# Replacements in a minibinder against a DUF6378 domain-containing protein

The target, a DUF6378 domain-containing protein from Hyphomonas sp.: MKEGIVQRSEALKKADLLINGSRAKSHGDATETHTYIAQMWNILLRKKLKEPLDIHDVYRAMIGIKQIRNSQNPRVEDNMIDIIGYAALAIEAKDGKNGS

The starting design, a 94-residue minibinder: GPSPFAQFMAKAAELGDLDEEDQEALKEGHEIIAKFKISQKLKDQMDDKLDEIIAVQKKIDKTKSPKEKKELQEELLELKLEYFDLQDEMLSKF

The two are predicted to dock like this:
């Protein structure tokens, strides 16, 4: 009963289930959602921004938040699973330019 | 107290003005996100807080007293902290 170690494939499966669960049925849902988050941040932060934020800025911010939460509670795997999910979503979220 | 995320975002947004178009755009974002990420209850809380923020901003625009304006600006900052705490909750889930 001392198995508490999560295998790498299990971690990847958990992240996959999280980003493809019933509320996020397709890759477009996550892209749409996080694009709207970027738009909301652009409105709210307008006076501090030199350039508009894009979806990749949102994913970077989310990963940063999860890293901080993980340092505060490293025994709970949820924050690292979330980071894996956001990294996958970031790869999926292509822009119209090369080298995004 | 407010999360570190909320403290950072509220400070970054401290001087931002939100006109009626901005309010509508933010509320539309809350509706879209509620379909995929958050509960209707959380969406409603964010909508209500945004309404409070706009109401105080309108009072600030009409106030001539520097002392009263400063008090309203402190109230506005607190409301923005609360709004971003709700946003932090929103961002805790996919």
């Amino acid at each position: 009963m001392k198995e508490g170690i999560v295998q790498r494939s299990e971690a990847l499966k958990k992240a996959d289930l999280l980003i493809n669960g019933s509320r996020a049925k397709s890759h477009g849902d996550a892209t749409e959602t996080h694009t709207y988050i970027a738009q909301m941040w652009n409105i709210l932060l307008r006076k501090k921004l030199k350039e508009p934020l894009d979806i990749h800025d949102v994913y970077r911010a989310m990963i940063g938040i999860k890293q901080i939460r993980n340092s505060q509670n490293p025994r709970v795997e949820d924050n690292m699973i979330d980071i894996i999910g956001y990294a996958a979503l970031a790869i999926e979220a292509k822009d119209g330019k090369n080298g995004s | 107290g407010p999360s570190p995320f909320a403290q950072f975002m509220a400070k970054a947004a401290e001087l931002g003005d939100l006109d009626e178009e901005d309010q509508e755009a933010l509320k539309e974002g809350h509706e879209i996100i509620a379909k995929f990420k958050i509960s209707q209850k959380l969406k409603d809380q964010m909508d209500d807080k945004l309404d409070e923020i706009i109401a105080v901003q309108k009072k600030i625009d009409k106030t001539k007293s520097p002392k009263e304006k400063k008090e309203l600006q402190e109230e506005l900052l607190e409301l923005k902290l609360e709004y971003f705490d709700l946003q932090d909750e929103m961002l805790s889930k996919f």

The site is largely helical, with nonpolar target residues such as I37, M40, W41 and L44 flanked by the basic R46, K66 and R69. The binder meets it with helices 1, 2 and 4 and its loops. All structures and binding effects here are computed predictions, and none has been measured.

Every replacement is in the binder. Each variant is built on and compared with the template, the best design up to that point.

## I32P + Q87M + F94Y

Q: What does I32P + Q87M + F94Y do to the starting design?

A: The predicted loss is large, and no reliable pose emerges. In the template, I32 lies against target E32 and Y36, Q87 hydrogen-bonds to target W41, and F94 sits among target L18, I19, Y86 and L89. Proline may disrupt helix 2, and methionine is a poor hydrogen-bond partner, but the replacements cannot be judged separately.

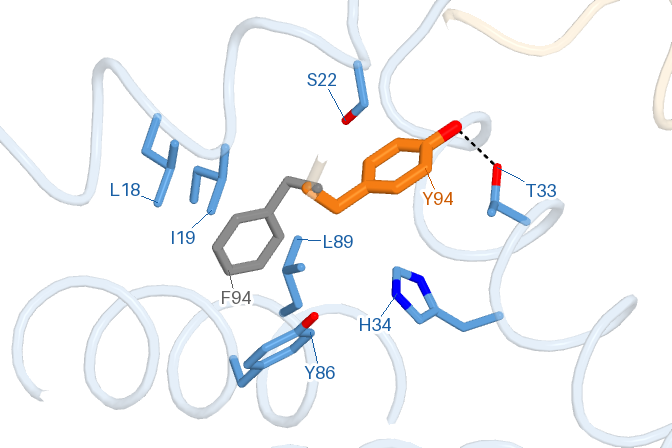
F94Y near target L18, I19, Y86 and L89, with the old side chain gray, the new one orange and target residues blue. Here and below, any dashes link polar atoms that lie close in one sampled model; the text follows the consensus of the predictions, so the two can differ.

## L15Y + Y83M + D88W

Q: How does L15Y + Y83M + D88W fare?

A: It is predicted to weaken binding greatly. In helix 4, W88 trades the salt bridge to target R69 for packing against target I65 and R69, while M83 loses a faint contact with target L44. The loop's Y15 only grazes target K48, and the binder shifts. Losing the charge pair may contribute.

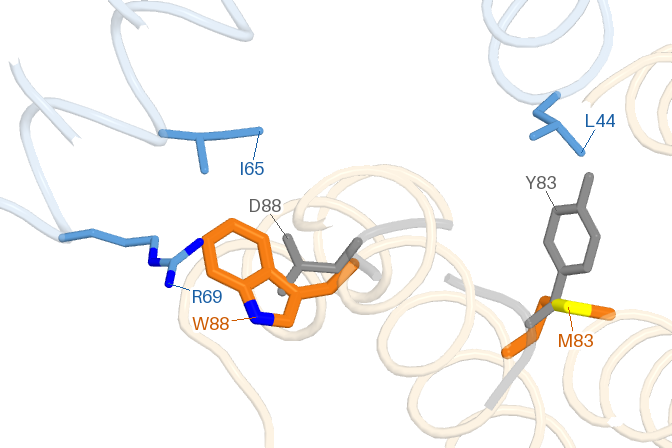
D88W and Y83M with target L44, I65 and R69.

## F94W

Q: What happens with F94W at the binder's C-terminus?

A: Binding is predicted to strengthen. Tryptophan keeps phenylalanine's contacts with target L18, I19, D82, G85, Y86 and L89 and adds a hydrogen bond to target D82. Its indole offers both a broad nonpolar face and an NH donor, which plausibly suits a greasy pocket containing an acid. This variant becomes the template.

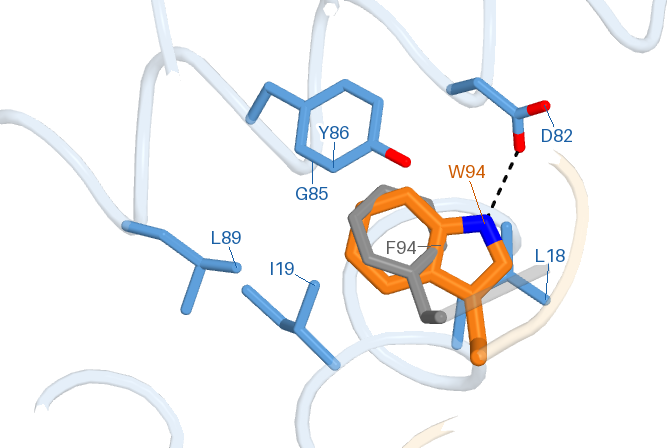
F94W with target L18, I19, D82, G85, Y86 and L89.

## L77E

Q: What is the effect of L77E in helix 4?

A: The predicted effect is negative. Neither side chain touches the target consistently, yet binder D17 loses its backbone hydrogen bond to target R46. Direct contacts do not explain this; the leucine may support the binder's own fold.

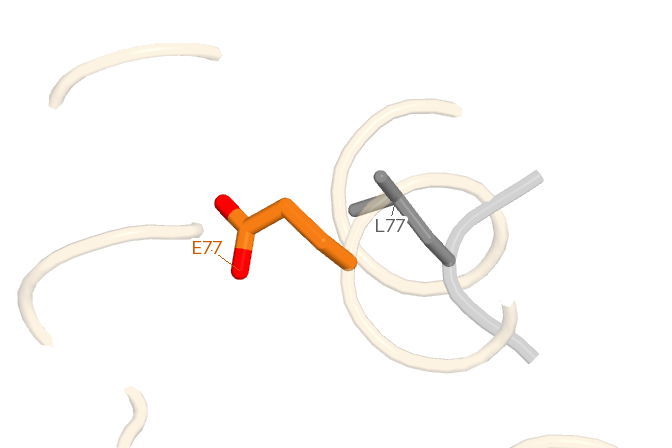
L77E, with no target residue close enough to draw.

## L18V + S92D + W94F

Q: How does L18V + S92D + W94F compare with the template?

A: It gives a predicted loss. D92 forms salt bridges with target K66 and R69, where serine hydrogen-bonded to R69. However, F94 leaves the tryptophan's pocket for target H34, and V18 loses light contact with target I43 and R46. The binder shifts, separating its A13 and L15 from target L44. The new charge pairs evidently do not make up for the other changes.

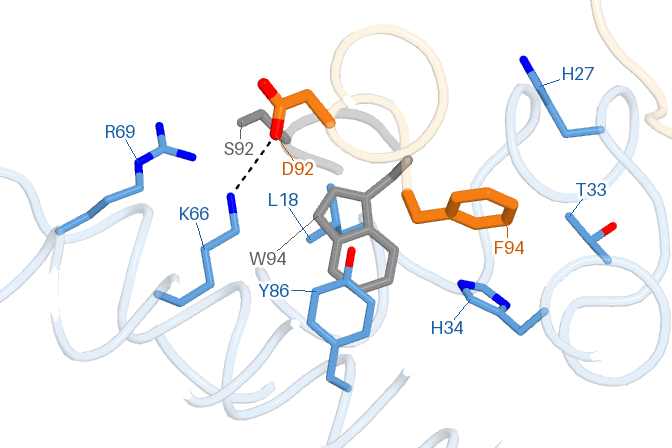
W94F and S92D with target residues including H34, K66, R69 and Y86.

## L18N

Q: What does L18N do by itself?

A: It is predicted to weaken binding. Asparagine loses the leucine's glancing contact with target I43 and R46. The pose again shifts, and binder A13 and L15 leave target L44, although binder D19 and E21 gain salt bridges. Both replacements of binder L18 accompany this rearrangement, suggesting that leucine helps shape its loop.

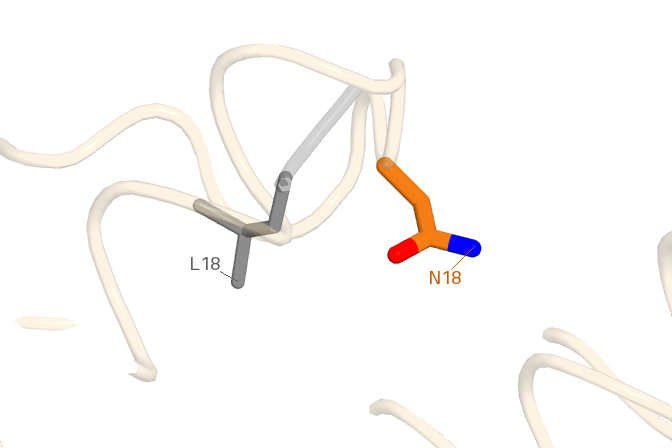
L18N, with the old binder laid onto the new pose and no target residue near enough to draw.

## F5H + K35V + F36M

Q: What comes of F5H + K35V + F36M?

A: A large loss is predicted, with no dependable placement of the binder. The template's F5 rests on target W41 and I65, and its F36 on target D29, A30, T33 and H34; K35 has no lasting contact. Polar histidine and flexible methionine may cover these surfaces less well than phenylalanine.

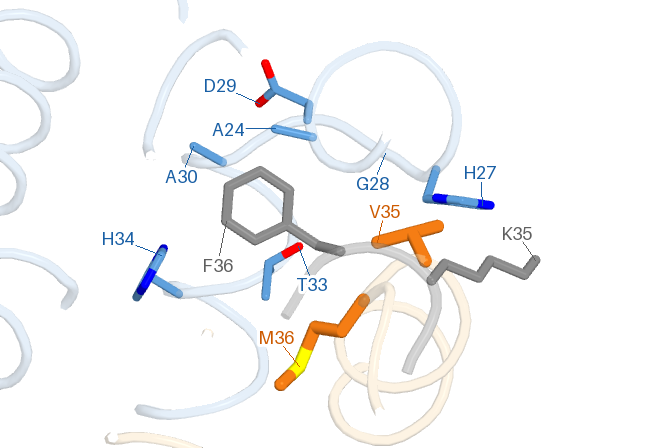
F36M and K35V laid onto the earlier design's pose, near target D29, A30, T33 and H34.

## L26R + L91F + W94Y

Q: How does the design respond to L26R + L91F + W94Y?

A: The predicted effect is strongly negative, and the pose is uncertain. In the template, L26 covers target M40, I43 and L44, L91 meets target W41 and M62, and W94 hydrogen-bonds to target D82. Arginine brings charge to a nonpolar patch, phenylalanine may crowd its neighbors, and tyrosine lacks the indole NH. Any of these could contribute.

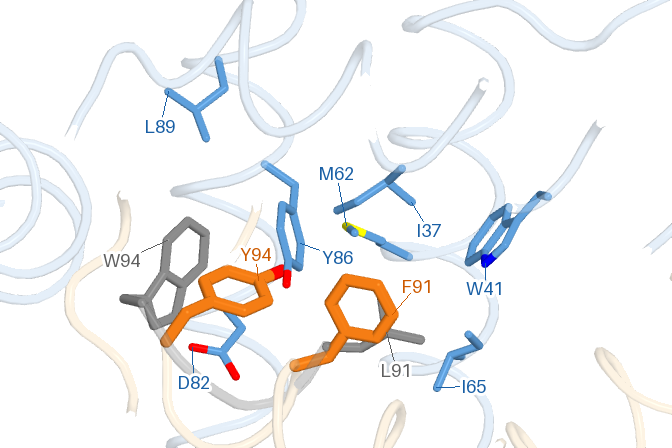
W94Y and L91F laid onto the earlier design's pose, near target W41, M62, D82 and Y86.

## P4N + D17Q + D22I

Q: Where does P4N + D17Q + D22I leave the design?

A: It is predicted to weaken binding sharply and yields no trustworthy pose. The template's D17 and D22 form salt bridges with target K47 and R46, respectively, while P4 just brushes target Q72. Removing both acids may poorly suit this basic edge, though neither removal is isolated here.

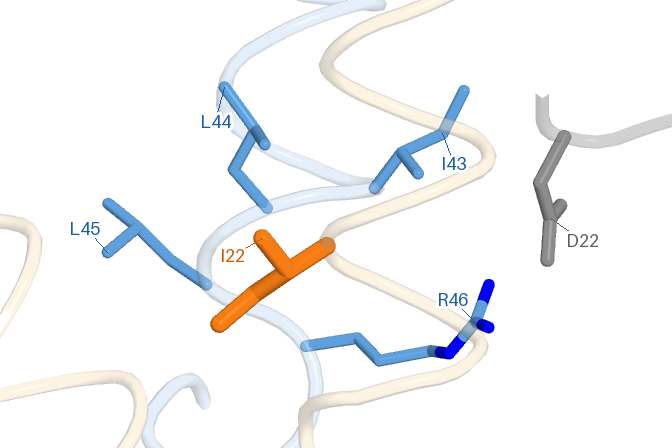
D22I laid onto the earlier design's pose, beside target I43, L44, L45 and R46.

## S39G

Q: What follows from the loop replacement S39G?

A: The result is a large predicted loss. Neither residue holds a steady target contact, but the pose changes: binder F36 gains target I37, while binder A13 and L15 lose target L44 and E14 loses its salt bridge to target K48. Glycine may loosen a loop that positions the helices.

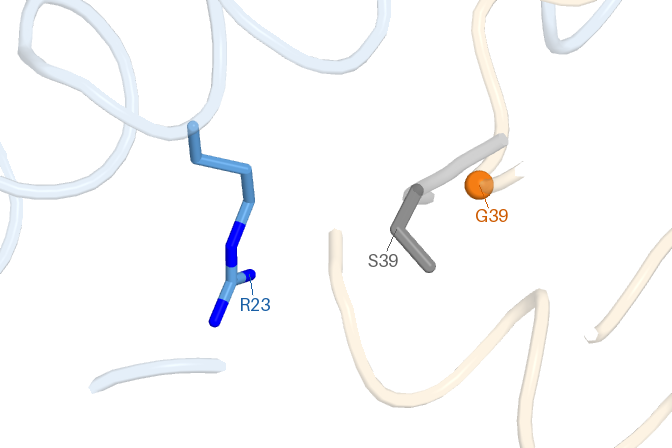
S39G with target R23.

## G29V + A34S + W94F

Q: What does G29V + A34S + W94F bring?

A: It brings a predicted gain. In helix 2, G29 only skims target Y36 and M40, whereas V29 packs against target M40, I43 and L44. Position 34 has no stable target contact before or after. The pose shifts, and F94 leaves the pocket at target D82 to lie against target H27, T33 and I37, with backbone hydrogen bonds to target R23 and Y86.

Valine covering a nonpolar patch is an attractive explanation, but it is never tested alone. All three replacements carry forward into the new template.

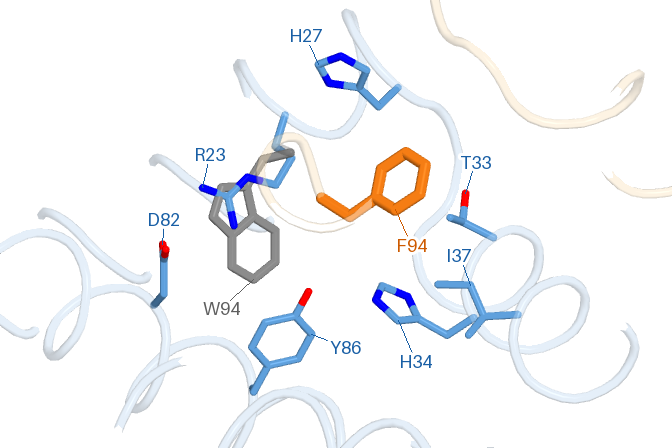
W94F with target R23, H27, T33, I37, D82 and Y86.

## K93N

Q: Does K93N, at the end of helix 4, change anything?

A: Predicted binding is essentially unchanged. Both side chains lie against target H27, so this contact seems not to need lysine's length or charge. The template keeps K93.

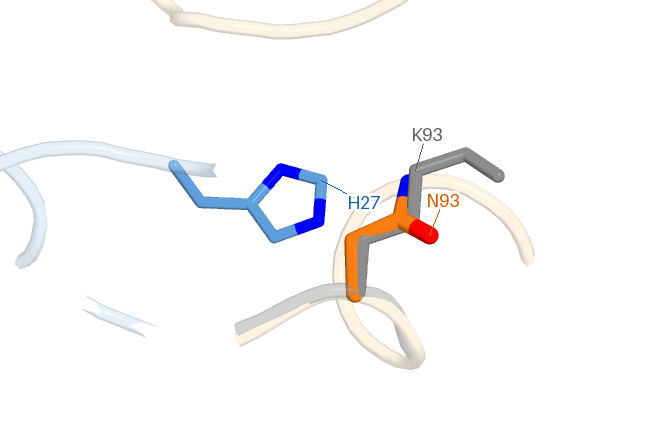
K93N with target H27.

## F36L

Q: How does F36L perform?

A: The predicted effect is negative. In its loop, F36 spans target T33, Y36, I37 and M40, while leucine reaches only Y36. Binder L91 gains contact with target W41, but this apparently cannot replace the coverage of the broad aromatic ring.

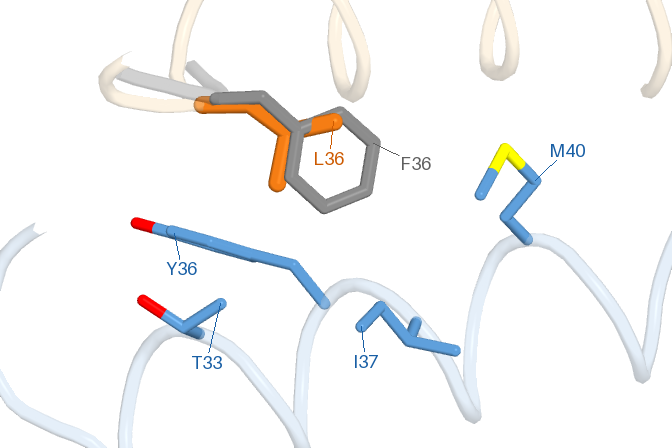
F36L with target T33, Y36, I37 and M40.

## D22A

Q: What is the result of D22A in helix 2?

A: It is neutral for predicted binding and is not carried forward. Alanine gives up salt bridges to target R46 and K47, leaving only a slight touch on R46. These pairs may be worth little because water competes for the charges. The result also cautions against blaming the earlier P4N + D17Q + D22I loss on this acid alone.

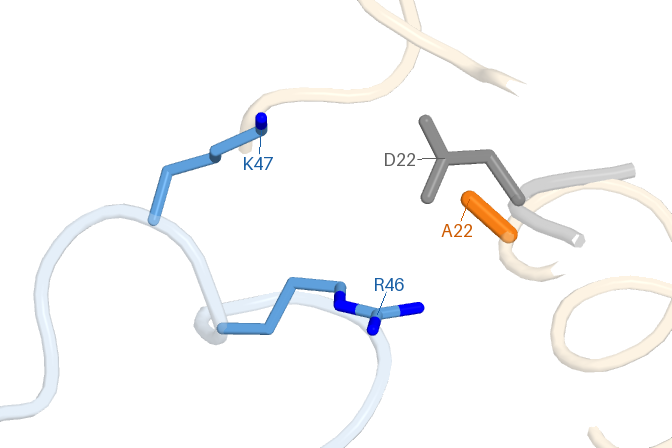
D22A with target R46 and K47.

## I32F + K35V + K37N

Q: What happens with I32F + K35V + K37N?

A: Binding is predicted to weaken markedly. Although larger, F32 touches only target Y36, where isoleucine also reaches target Q39 and M40. V35 loses target Y36, and N37 exchanges target H27 and G28 for S26. Farther away, binder M9 loses target W41. The combination appears to fit this surface less closely.

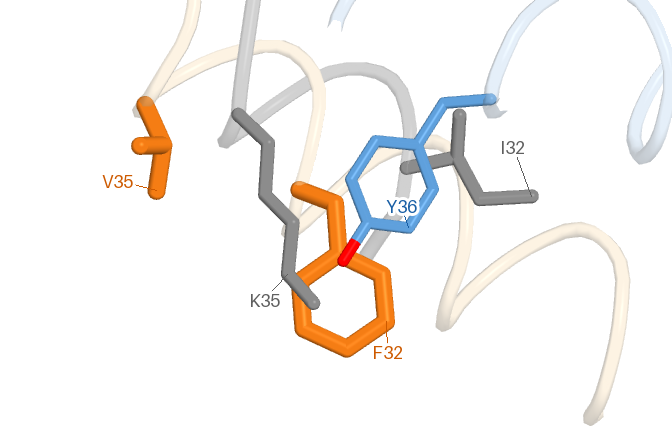
I32F and K35V beside target Y36, with the old binder laid onto the new pose.

## A12L

Q: What does A12L do in helix 1?

A: It makes little difference to predicted binding, so the template stays. Leucine, like alanine, only grazes target L45 and K48, and binder G16 loses its backbone hydrogen bond to target K47. The extra bulk seems to find no pocket to fill.

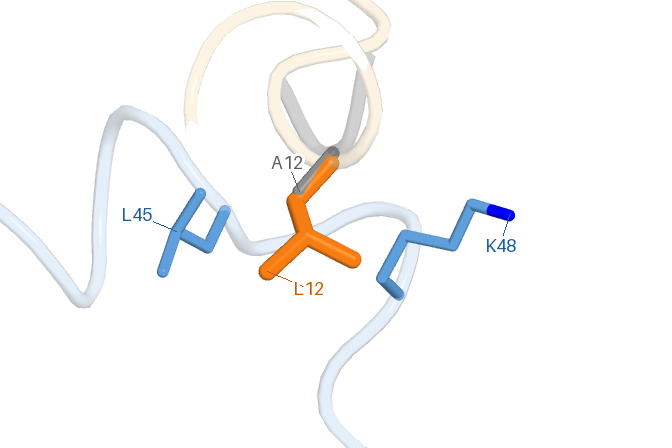
A12L with target L45 and K48.

## M9I + A12Y + A13I

Q: How does M9I + A12Y + A13I turn out?

A: The predicted loss is large. I9 loses methionine's packing against target W41 and L45, Y12 remains marginal, and I13 gains firmer contact with target L44. Binder E14 and G16 also lose their links to target K48 and K47. Branched isoleucine may lack methionine's reach at position 9, though the other replacements could share the blame.

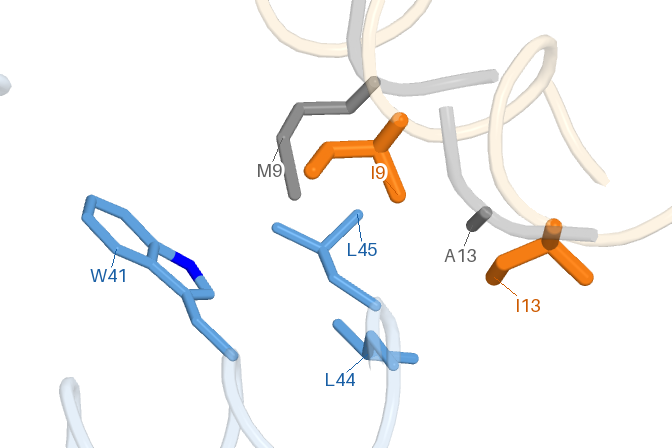
A13I and M9I with target W41, L44 and L45.

## The final design

The best design overall is the G29V + A34S + W94F variant: GPSPFAQFMAKAAELGDLDEEDQEALKEVHEIISKFKISQKLKDQMDDKLDEIIAVQKKIDKTKSPKEKKELQEELLELKLEYFDLQDEMLSKF

Because position 94 returns to phenylalanine, it differs from the start only by G29V + A34S. Together these are predicted to strengthen binding greatly, with a confidently modelled interface.

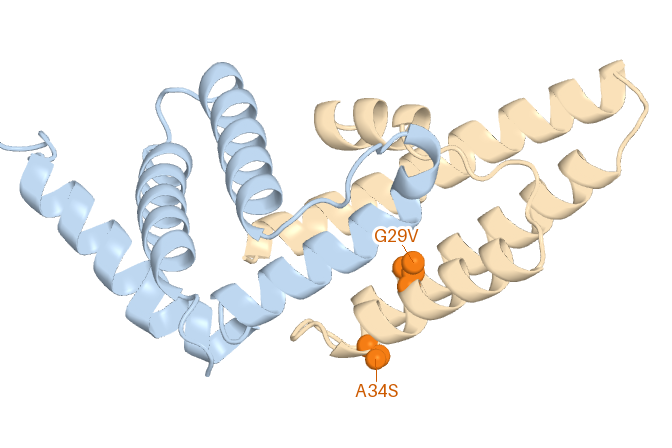
The final complex, with the target pale blue, the binder pale orange and side chains that differ from the start as orange spheres.

## What this target wants

The predictions favor close nonpolar coverage of the target's helices. Binder V29 and I32 provide aliphatic side chains around target M40, while F5 and M9 cover target W41, and Y83 and F84 meet target L44. L91 lies against target I37 and M62. At binder position 36, phenylalanine is preferred to leucine. Position 94 suits an aromatic ring: tryptophan is favored in the starting pose, while the final pose uses phenylalanine.

Among polar contacts, the final model pairs binder Q87 with target W41, D88 with target R69, and E14 with target K48, although none is tested alone. Binder positions 12, 22 and 93 tolerate the single replacements tried.

The predictions favor keeping binder L18, S39 and L77 despite their scant target contact, so avoid treating such positions as free to change. They also argue against judging a design by its salt bridges: several variants gain new ones and still lose predicted binding.